# Changes to a minibinder against a regulator of ribonuclease activity B domain protein

The target is a regulator of ribonuclease activity B domain-containing protein from Alteromonadaceae.

Target sequence: MLGIDTFPEDDQTSQILAEMAESGIDLSQEMKIDFIGAFEFKETAEEAIKIVESLVISGRQFETVKLAKPEFGGGVELIASLTLVPTQEVITEIDDAFTTCIENLRGYSDGWGVELEM

Starting binder: MPLLRLRLLASARSYTAEAYYIDGAYIIIIILLLPGGNELIIYYYFDEDESRMWIWLRRRRRRR

Modelled complex:
């Protein structure tokens, strides 16, 4: 039996970043990163905005925190965004803190995304 | 136009890809189901009249 290759979430982040770099994307530049929280009720999501805006993670704060309707389904998405040079360590650190915050507010941390213009 | 090299396809449990032409733009959506149940969603947007393209990548967390 060969050793088991697992994809822990940290390895998936590194693989995604590696594929971006292999495709010619310059990872040394800042990019807009979005962290997404899902809430069942708008009122709960609205209360969360101020709390998420006040988070400081290793000296960083989210630049925008807004609500959006999910593409389909009910509920509300909270989208917290900031501009940074993406590394596995930084994304994971922010994702962990964001997740703890969202879950304490009875939301669900739904992952992260990158916006690119080429 | 360069697209992301998708070596993650070799690791993906499944994928879908859809393409649309809407209002003078091409939209390509690729959804990869990764090991552990997470998803990688890639949106490509190409405006026919322009020298620019937008890419949105989203790694979605598995629902508990």

All structures and effects on binding here are a prediction model's estimates, and none has been measured.

## Mutant 1

Under Leu8→Tyr + Arg62→Tyr + Arg63→Val, predicted binding is worse. In the starting binder, helical Leu8 rests against target Gln15, Ile16 and Glu19, while both tail arginines hydrogen-bond to target Tyr108 and Arg63 forms a salt bridge with Asp110. The mutant cannot be placed reliably, so crowding at the helix and lost charge in the tail are only possible explanations.

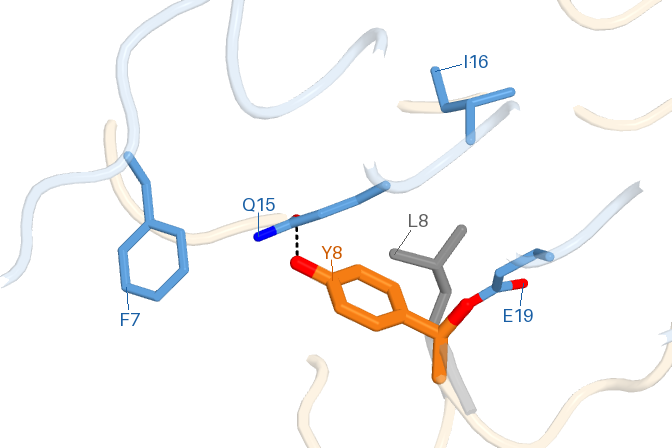
Leu8→Tyr with target Phe7, Gln15, Ile16 and Glu19, showing the old side chain in gray, the new in orange and target residues in blue. The close-ups each come from a single predicted structure, whose polar contacts are dashed; only those that persist from model to model count as bonds in the text.

## Mutant 2

With Pro35→Asn + Leu40→Val + Met53→Lys, affinity is predicted to decrease. Originally, Pro35's backbone bonds to target Gln12, Leu40 covers target Ile16, and Met53 pairs backbones with target Met118. Again no dependable pose emerges. The shorter valine may leave Ile16 exposed, but any of the changes could be responsible.

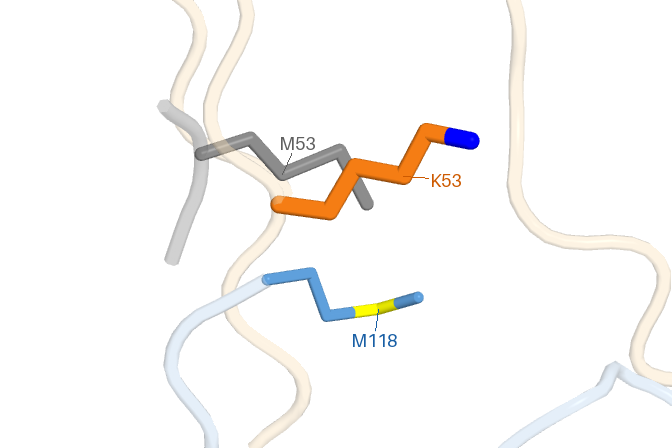
Met53→Lys near target Met118, with the mutant laid onto the earlier pose.

## Mutant 3

According to the prediction, Arg7→Met + Ser51→Asn + Arg52→Tyr binds about as well as the starting design, which stays. Helix position 7 loses its bonds to target Glu19 and Glu22. On the fourth strand, Tyr52 replaces a salt bridge to target Glu117 with a hydrogen bond, and position 51 still makes no lasting contact. Neither salt bridge looks essential.

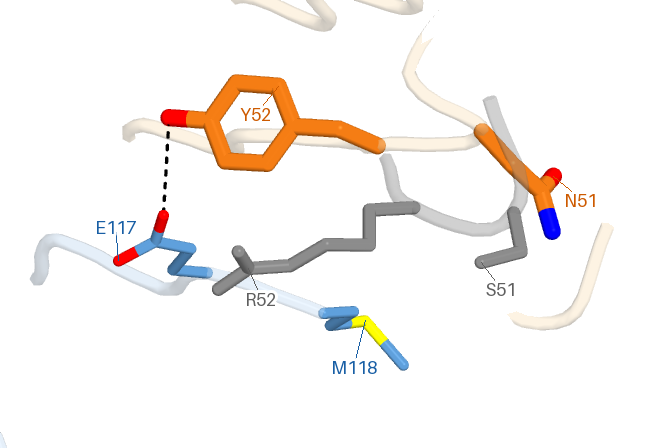
Arg52→Tyr and Ser51→Asn with target Glu117 and Met118.

## Mutant 4

As for Arg59→His + Arg61→Phe + Arg63→Tyr, modelled binding suffers. These tail arginines form salt bridges to the target: Arg59 to Asp95, Arg61 to Glu9 and Asp95, and Arg63 to Asp110. Removing three positive charges from so acidic a neighborhood is a plausible cause, though the mutant's pose is too uncertain to confirm it.

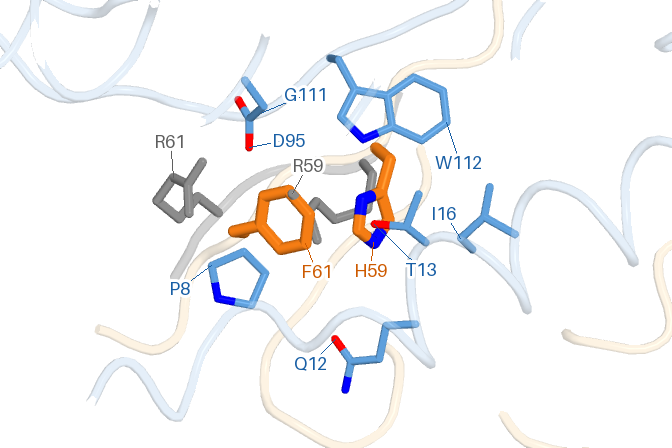
Arg59→His and Arg61→Phe with target residues including Ile16, Asp95 and Trp112.

## Mutant 5

Under Leu3→Arg + Leu9→Ile + Glu50→Gly, predicted binding is better, making this the best design so far. Position 3 only grazes target Ser23 before and after, and the other two have no steady contacts.

What moves is the fourth strand, which slips two residues along its partner. Binder Ser51 now pairs with target Met118, and binder Met53 takes over target Leu116 from Ile55. The new register may fit better, but the contacts do not reveal which change prompts it.

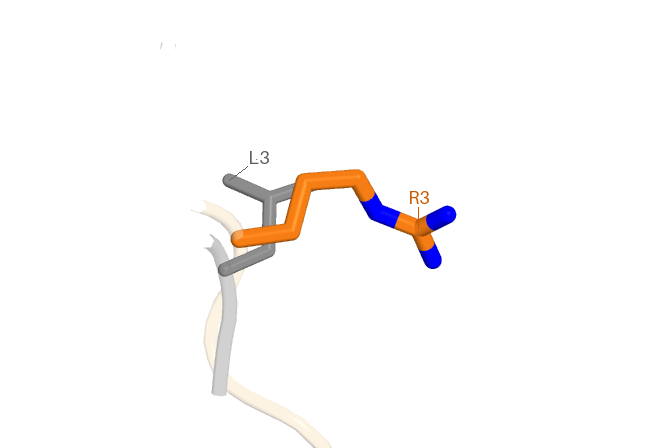
Leu3→Arg, with no target residue close enough to draw.

## Mutant 6

With Ser51→Ala + Trp54→Tyr + Arg60→Pro added, affinity is expected to increase, and all three are kept. Ala51 preserves the backbone bond to target Met118 and adds a nonpolar contact with it. Tyr54, like the tryptophan, hydrogen-bonds to target Asp34 and lies over Val114 and Glu115, but also reaches Gly113. Position 60 has no steady contact either way; proline might stiffen the loop, where binder Arg59 gains a bond to target Thr99.

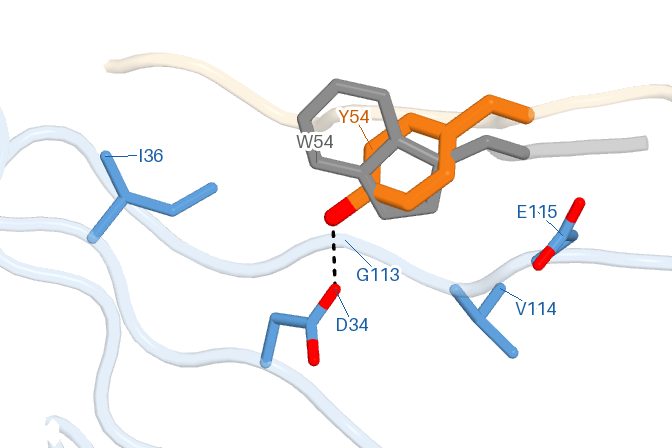
Trp54→Tyr with target Asp34, Ile36, Gly113, Val114 and Glu115.

## Mutant 7

The model has Met1→Phe + Arg7→Leu + Tyr44→Lys binding much like the best design so far, so it is not adopted. Position 1 stays unengaged. Leu7 gives up the salt bridge to target Glu22 but leans on Glu19, while third-strand Lys44 loses the tyrosine's contact with target Met118. Both lost contacts appear dispensable.

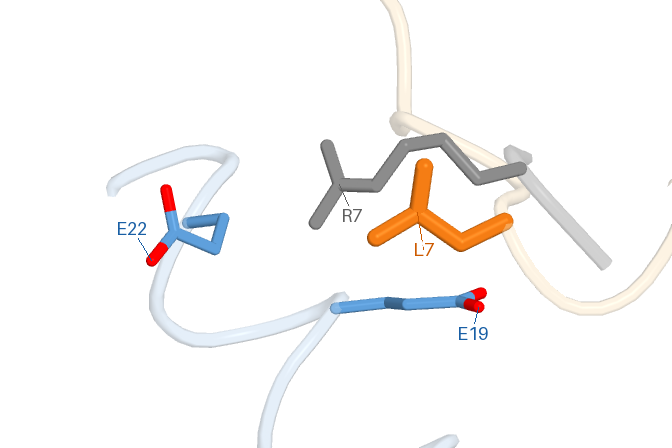
Arg7→Leu with target Glu19 and Glu22.

## Mutant 8

In the case of Asn38→Lys + Tyr45→Leu + Tyr54→Leu, predicted binding suffers badly. Third-strand Lys38 loses the asparagine's hydrogen bond to target Gln12. Leu54, with neither ring nor hydroxyl, keeps only target Glu115 and cannot bond to Asp34. Position 45 has no stable partner in either form. Weakening two separate sites at once probably explains the drop.

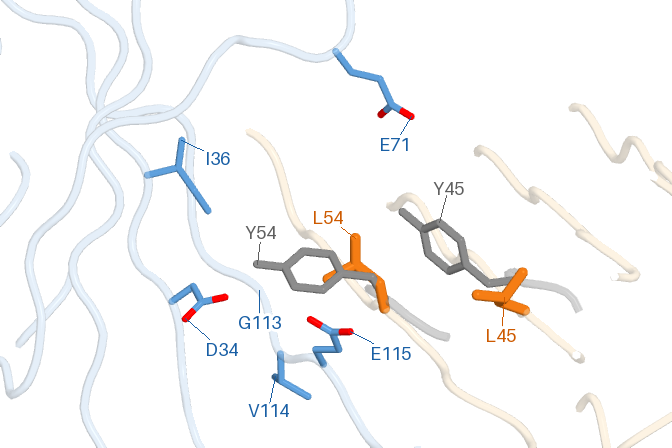
Tyr54→Leu and Tyr45→Leu with target residues including Asp34, Glu71, Val114 and Glu115.

## Mutant 9

Under Leu8→Phe + Met53→Ser + Trp56→Phe, computed binding is worse. Phe8 touches target Gln15 and Ile16 but leaves Glu19. Ser53 maintains the strand pairing, yet is too small to cover target Leu116 and Met118 as methionine does. Phe56 still meets target Ile36 and Trp112 but loses the hydrogen bond to Asp110's backbone. The lost nonpolar cover at 53 is one likely contributor.

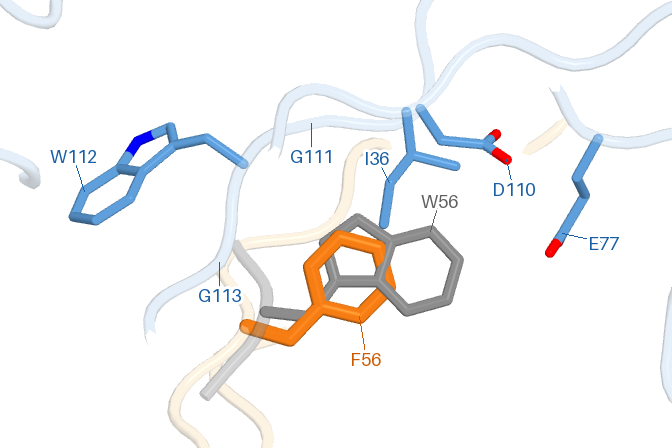
Trp56→Phe with target residues including Ile36, Asp110, Gly111 and Trp112.

## Mutant 10

With Ile29→Phe + Arg52→Lys + Tyr54→Arg, the model expects affinity to decrease. Second-strand position 29 remains out of contact, and Lys52 settles against target Glu117, which arginine only brushes. Arg54 loses the bond to target Asp34 and merely skims the strand that tyrosine covers. Nearby acids evidently do not guarantee an arginine a salt bridge.

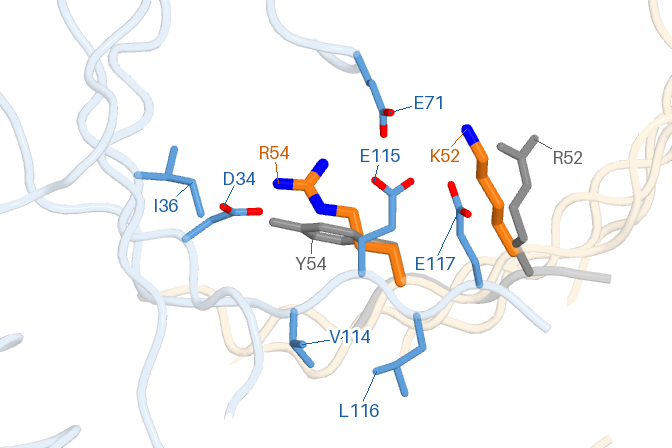
Tyr54→Arg and Arg52→Lys with target residues including Asp34, Val114, Glu115 and Glu117.

## Mutant 11

According to the prediction, Met1→Thr + Tyr54→Gln + Arg59→Trp binds about as well as the best design so far, which is retained. The pose, however, is different. Gln54 hardly engages the target, and position 1 remains free. Trp59 exchanges arginine's polar bonds to target Asp95, Thr99 and Ser109 for contacts with Ile16, Met20 and Gly113, and pairs backbones with Trp112. This hydrophobic anchoring may offset the losses.

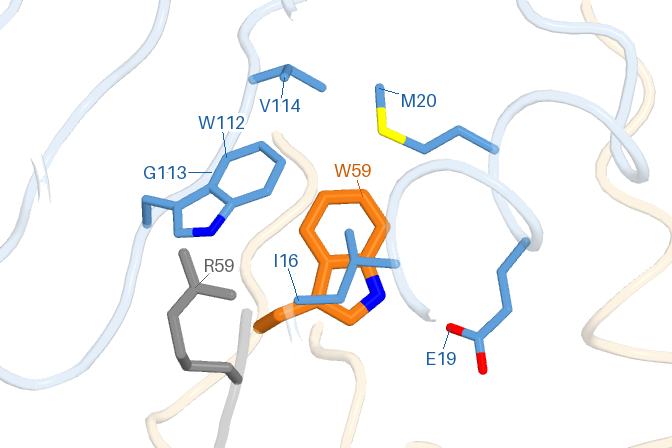
Arg59→Trp with target residues including Ile16, Met20 and Trp112, the old binder laid onto the new pose.

## Mutant 12

For Ser11→Leu + Arg13→Glu + Asp49→Tyr, predicted binding improves, and this becomes the best design so far. Leu11 reaches target Gln15, where serine makes no lasting contact; positions 13 and 49 have no steady partners before or after. Binder Leu4 gains target Glu19, and binder Arg7 switches its salt bridge from target Glu22 to Glu19. A longer helix-to-helix contact is a reasonable explanation, though Leu11 is not tested alone.

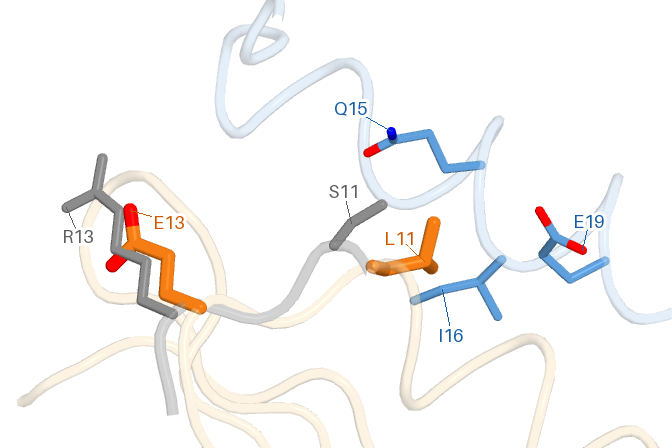
Ser11→Leu and Arg13→Glu with target Gln15, Ile16 and Glu19, the old binder laid onto the new pose.

## Mutant 13

Under Ile30→Val + Tyr43→Glu + Ile55→Val, predicted binding is far worse. Position 30 makes no steady target contact, while third-strand Glu43 puts a negative charge near target Glu71. Val55 keeps its backbone bond to target Val114 but loses the side-chain contact. Binder Leu4 and Arg7 also lose their side-chain contacts with target Glu19. Repulsion and looser packing could both contribute.

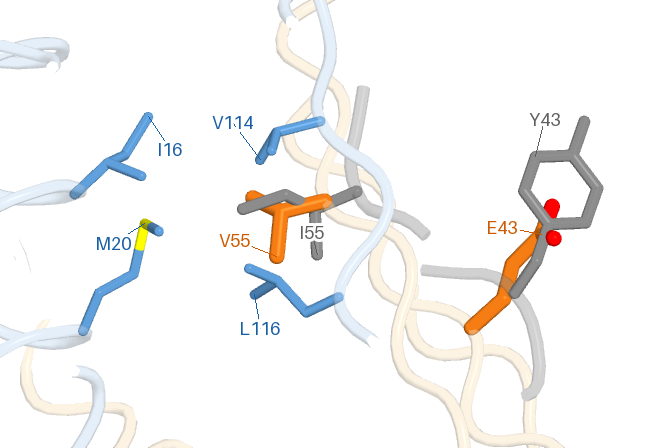
Ile55→Val and Tyr43→Glu with target Ile16, Met20, Val114 and Leu116.

## Mutant 14

With Arg5→Val + Ile27→Val + Ile55→Val, modelled affinity increases, and these changes are carried forward. Neither position 5 nor 27 holds the target. This time Val55 rests against target Met20 while still pairing with Val114, and binder Arg61 gains contact with target Asp110 and a salt bridge to Glu77. Since Val55 also appears in mutant 13, its effect seems to depend on the accompanying changes.

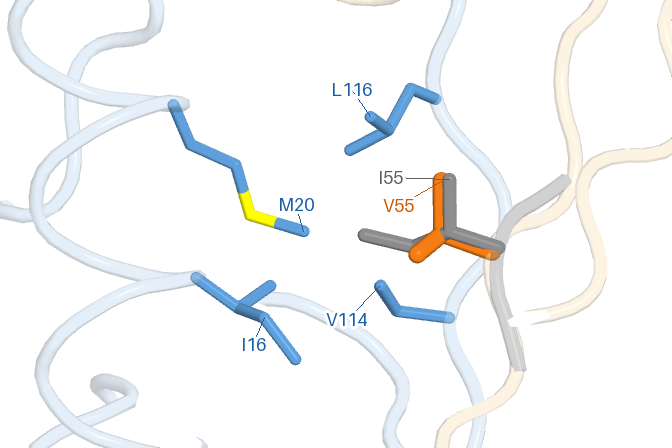
Ile55→Val with target Ile16, Met20, Val114 and Leu116.

## Mutant 15

The prediction puts Ile30→Val + Tyr43→Glu + Trp56→Ser roughly level with the best design so far, which stays. Val30 is again unengaged. Glu43 replaces tyrosine's contact with target Glu71 by a like-charge encounter, and Ser56 gives up tryptophan's hold on target Ile36, Asp110 and Trp112.

New contacts, including binder Tyr44 with target Met118 and binder Arg59's backbone with target Asp110, may compensate. This cautions against blaming Glu43 alone for mutant 13, or the loss of Trp56 for mutant 9.

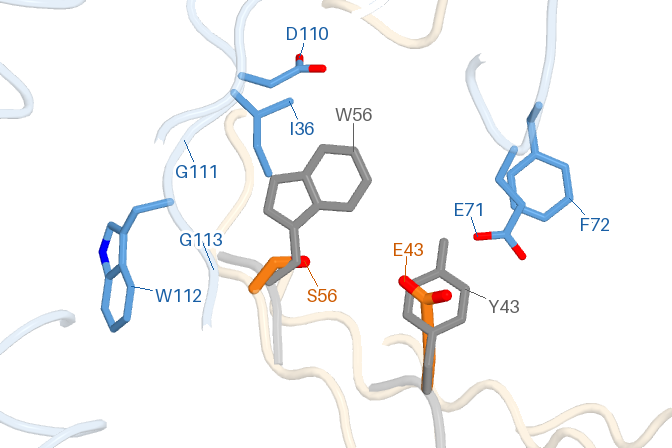
Trp56→Ser and Tyr43→Glu with target residues including Ile36, Glu71, Asp110 and Trp112.

## Mutant 16

As for Leu4→His + Leu8→Ile + Arg52→Met, predicted binding suffers severely. The more polar His4 keeps target Ser23 but loses Glu19 and Met20. Ile8, branched closer to the backbone than leucine, loses target Ile16 and Glu19. Met52 touches target Glu115 but cannot form arginine's salt bridge. The disengaged helix is the likeliest cause, although the changes are not separated.

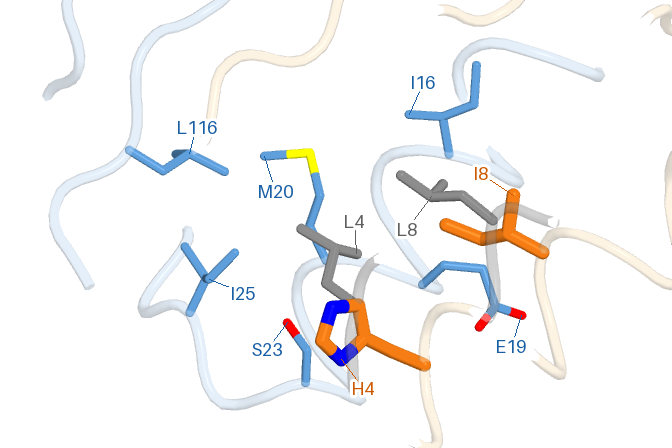
Leu4→His and Leu8→Ile with target residues including Ile16, Glu19, Met20 and Ser23.

## What the target wants from a binder

The best design overall is mutant 14, which also carries the changes from mutants 5, 6 and 12. Its modelled interface is confident, and it is predicted to bind far better than the start.

Final binder: MPRLVLRLIALAESYTAEAYYIDGAYVIIIILLLPGGNELIIYYYFDEYGARMYVWLRRPRRRR

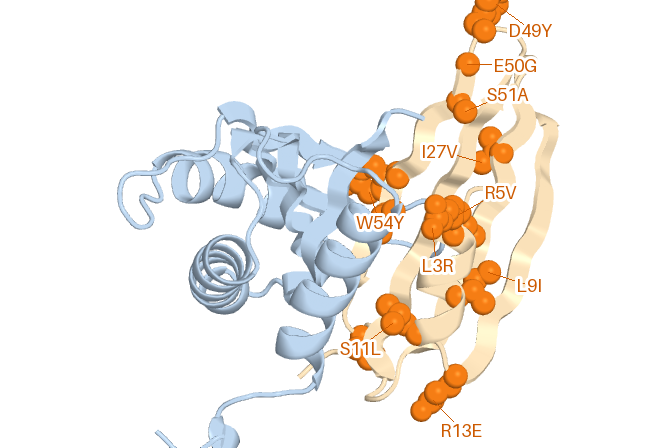
The final complex, with the target pale blue, the binder pale orange and side chains that differ from the start as orange spheres.

The predictions favor a binder strand whose residues 51, 53, 55 and 57 pair backbones with target Met118, Leu116, Val114 and Trp112. Nonpolar side chains suit these positions, here Ala, Met, Val and Leu. On the strand's other face, this pose favors Tyr54, with a ring to cover the target strand and a hydroxyl for target Asp34. Trp56 makes extensive contacts but appears replaceable.

Against the target helix bearing Gln15, Ile16, Glu19 and Met20, the models favor leucines at binder positions 4, 8, 11 and 40, with Asn38 bonding to target Gln12. Tail arginines at 58, 59 and 61 complement target Asp110, Asp95 and Glu77, whereas binder Arg7 seems optional.

The predictions discourage replacing Leu4 or Leu8, putting polar residues at 53, removing Tyr54's ring without compensation, or stripping several tail charges together. Because every mutant combines three changes, each single-position preference remains an inference.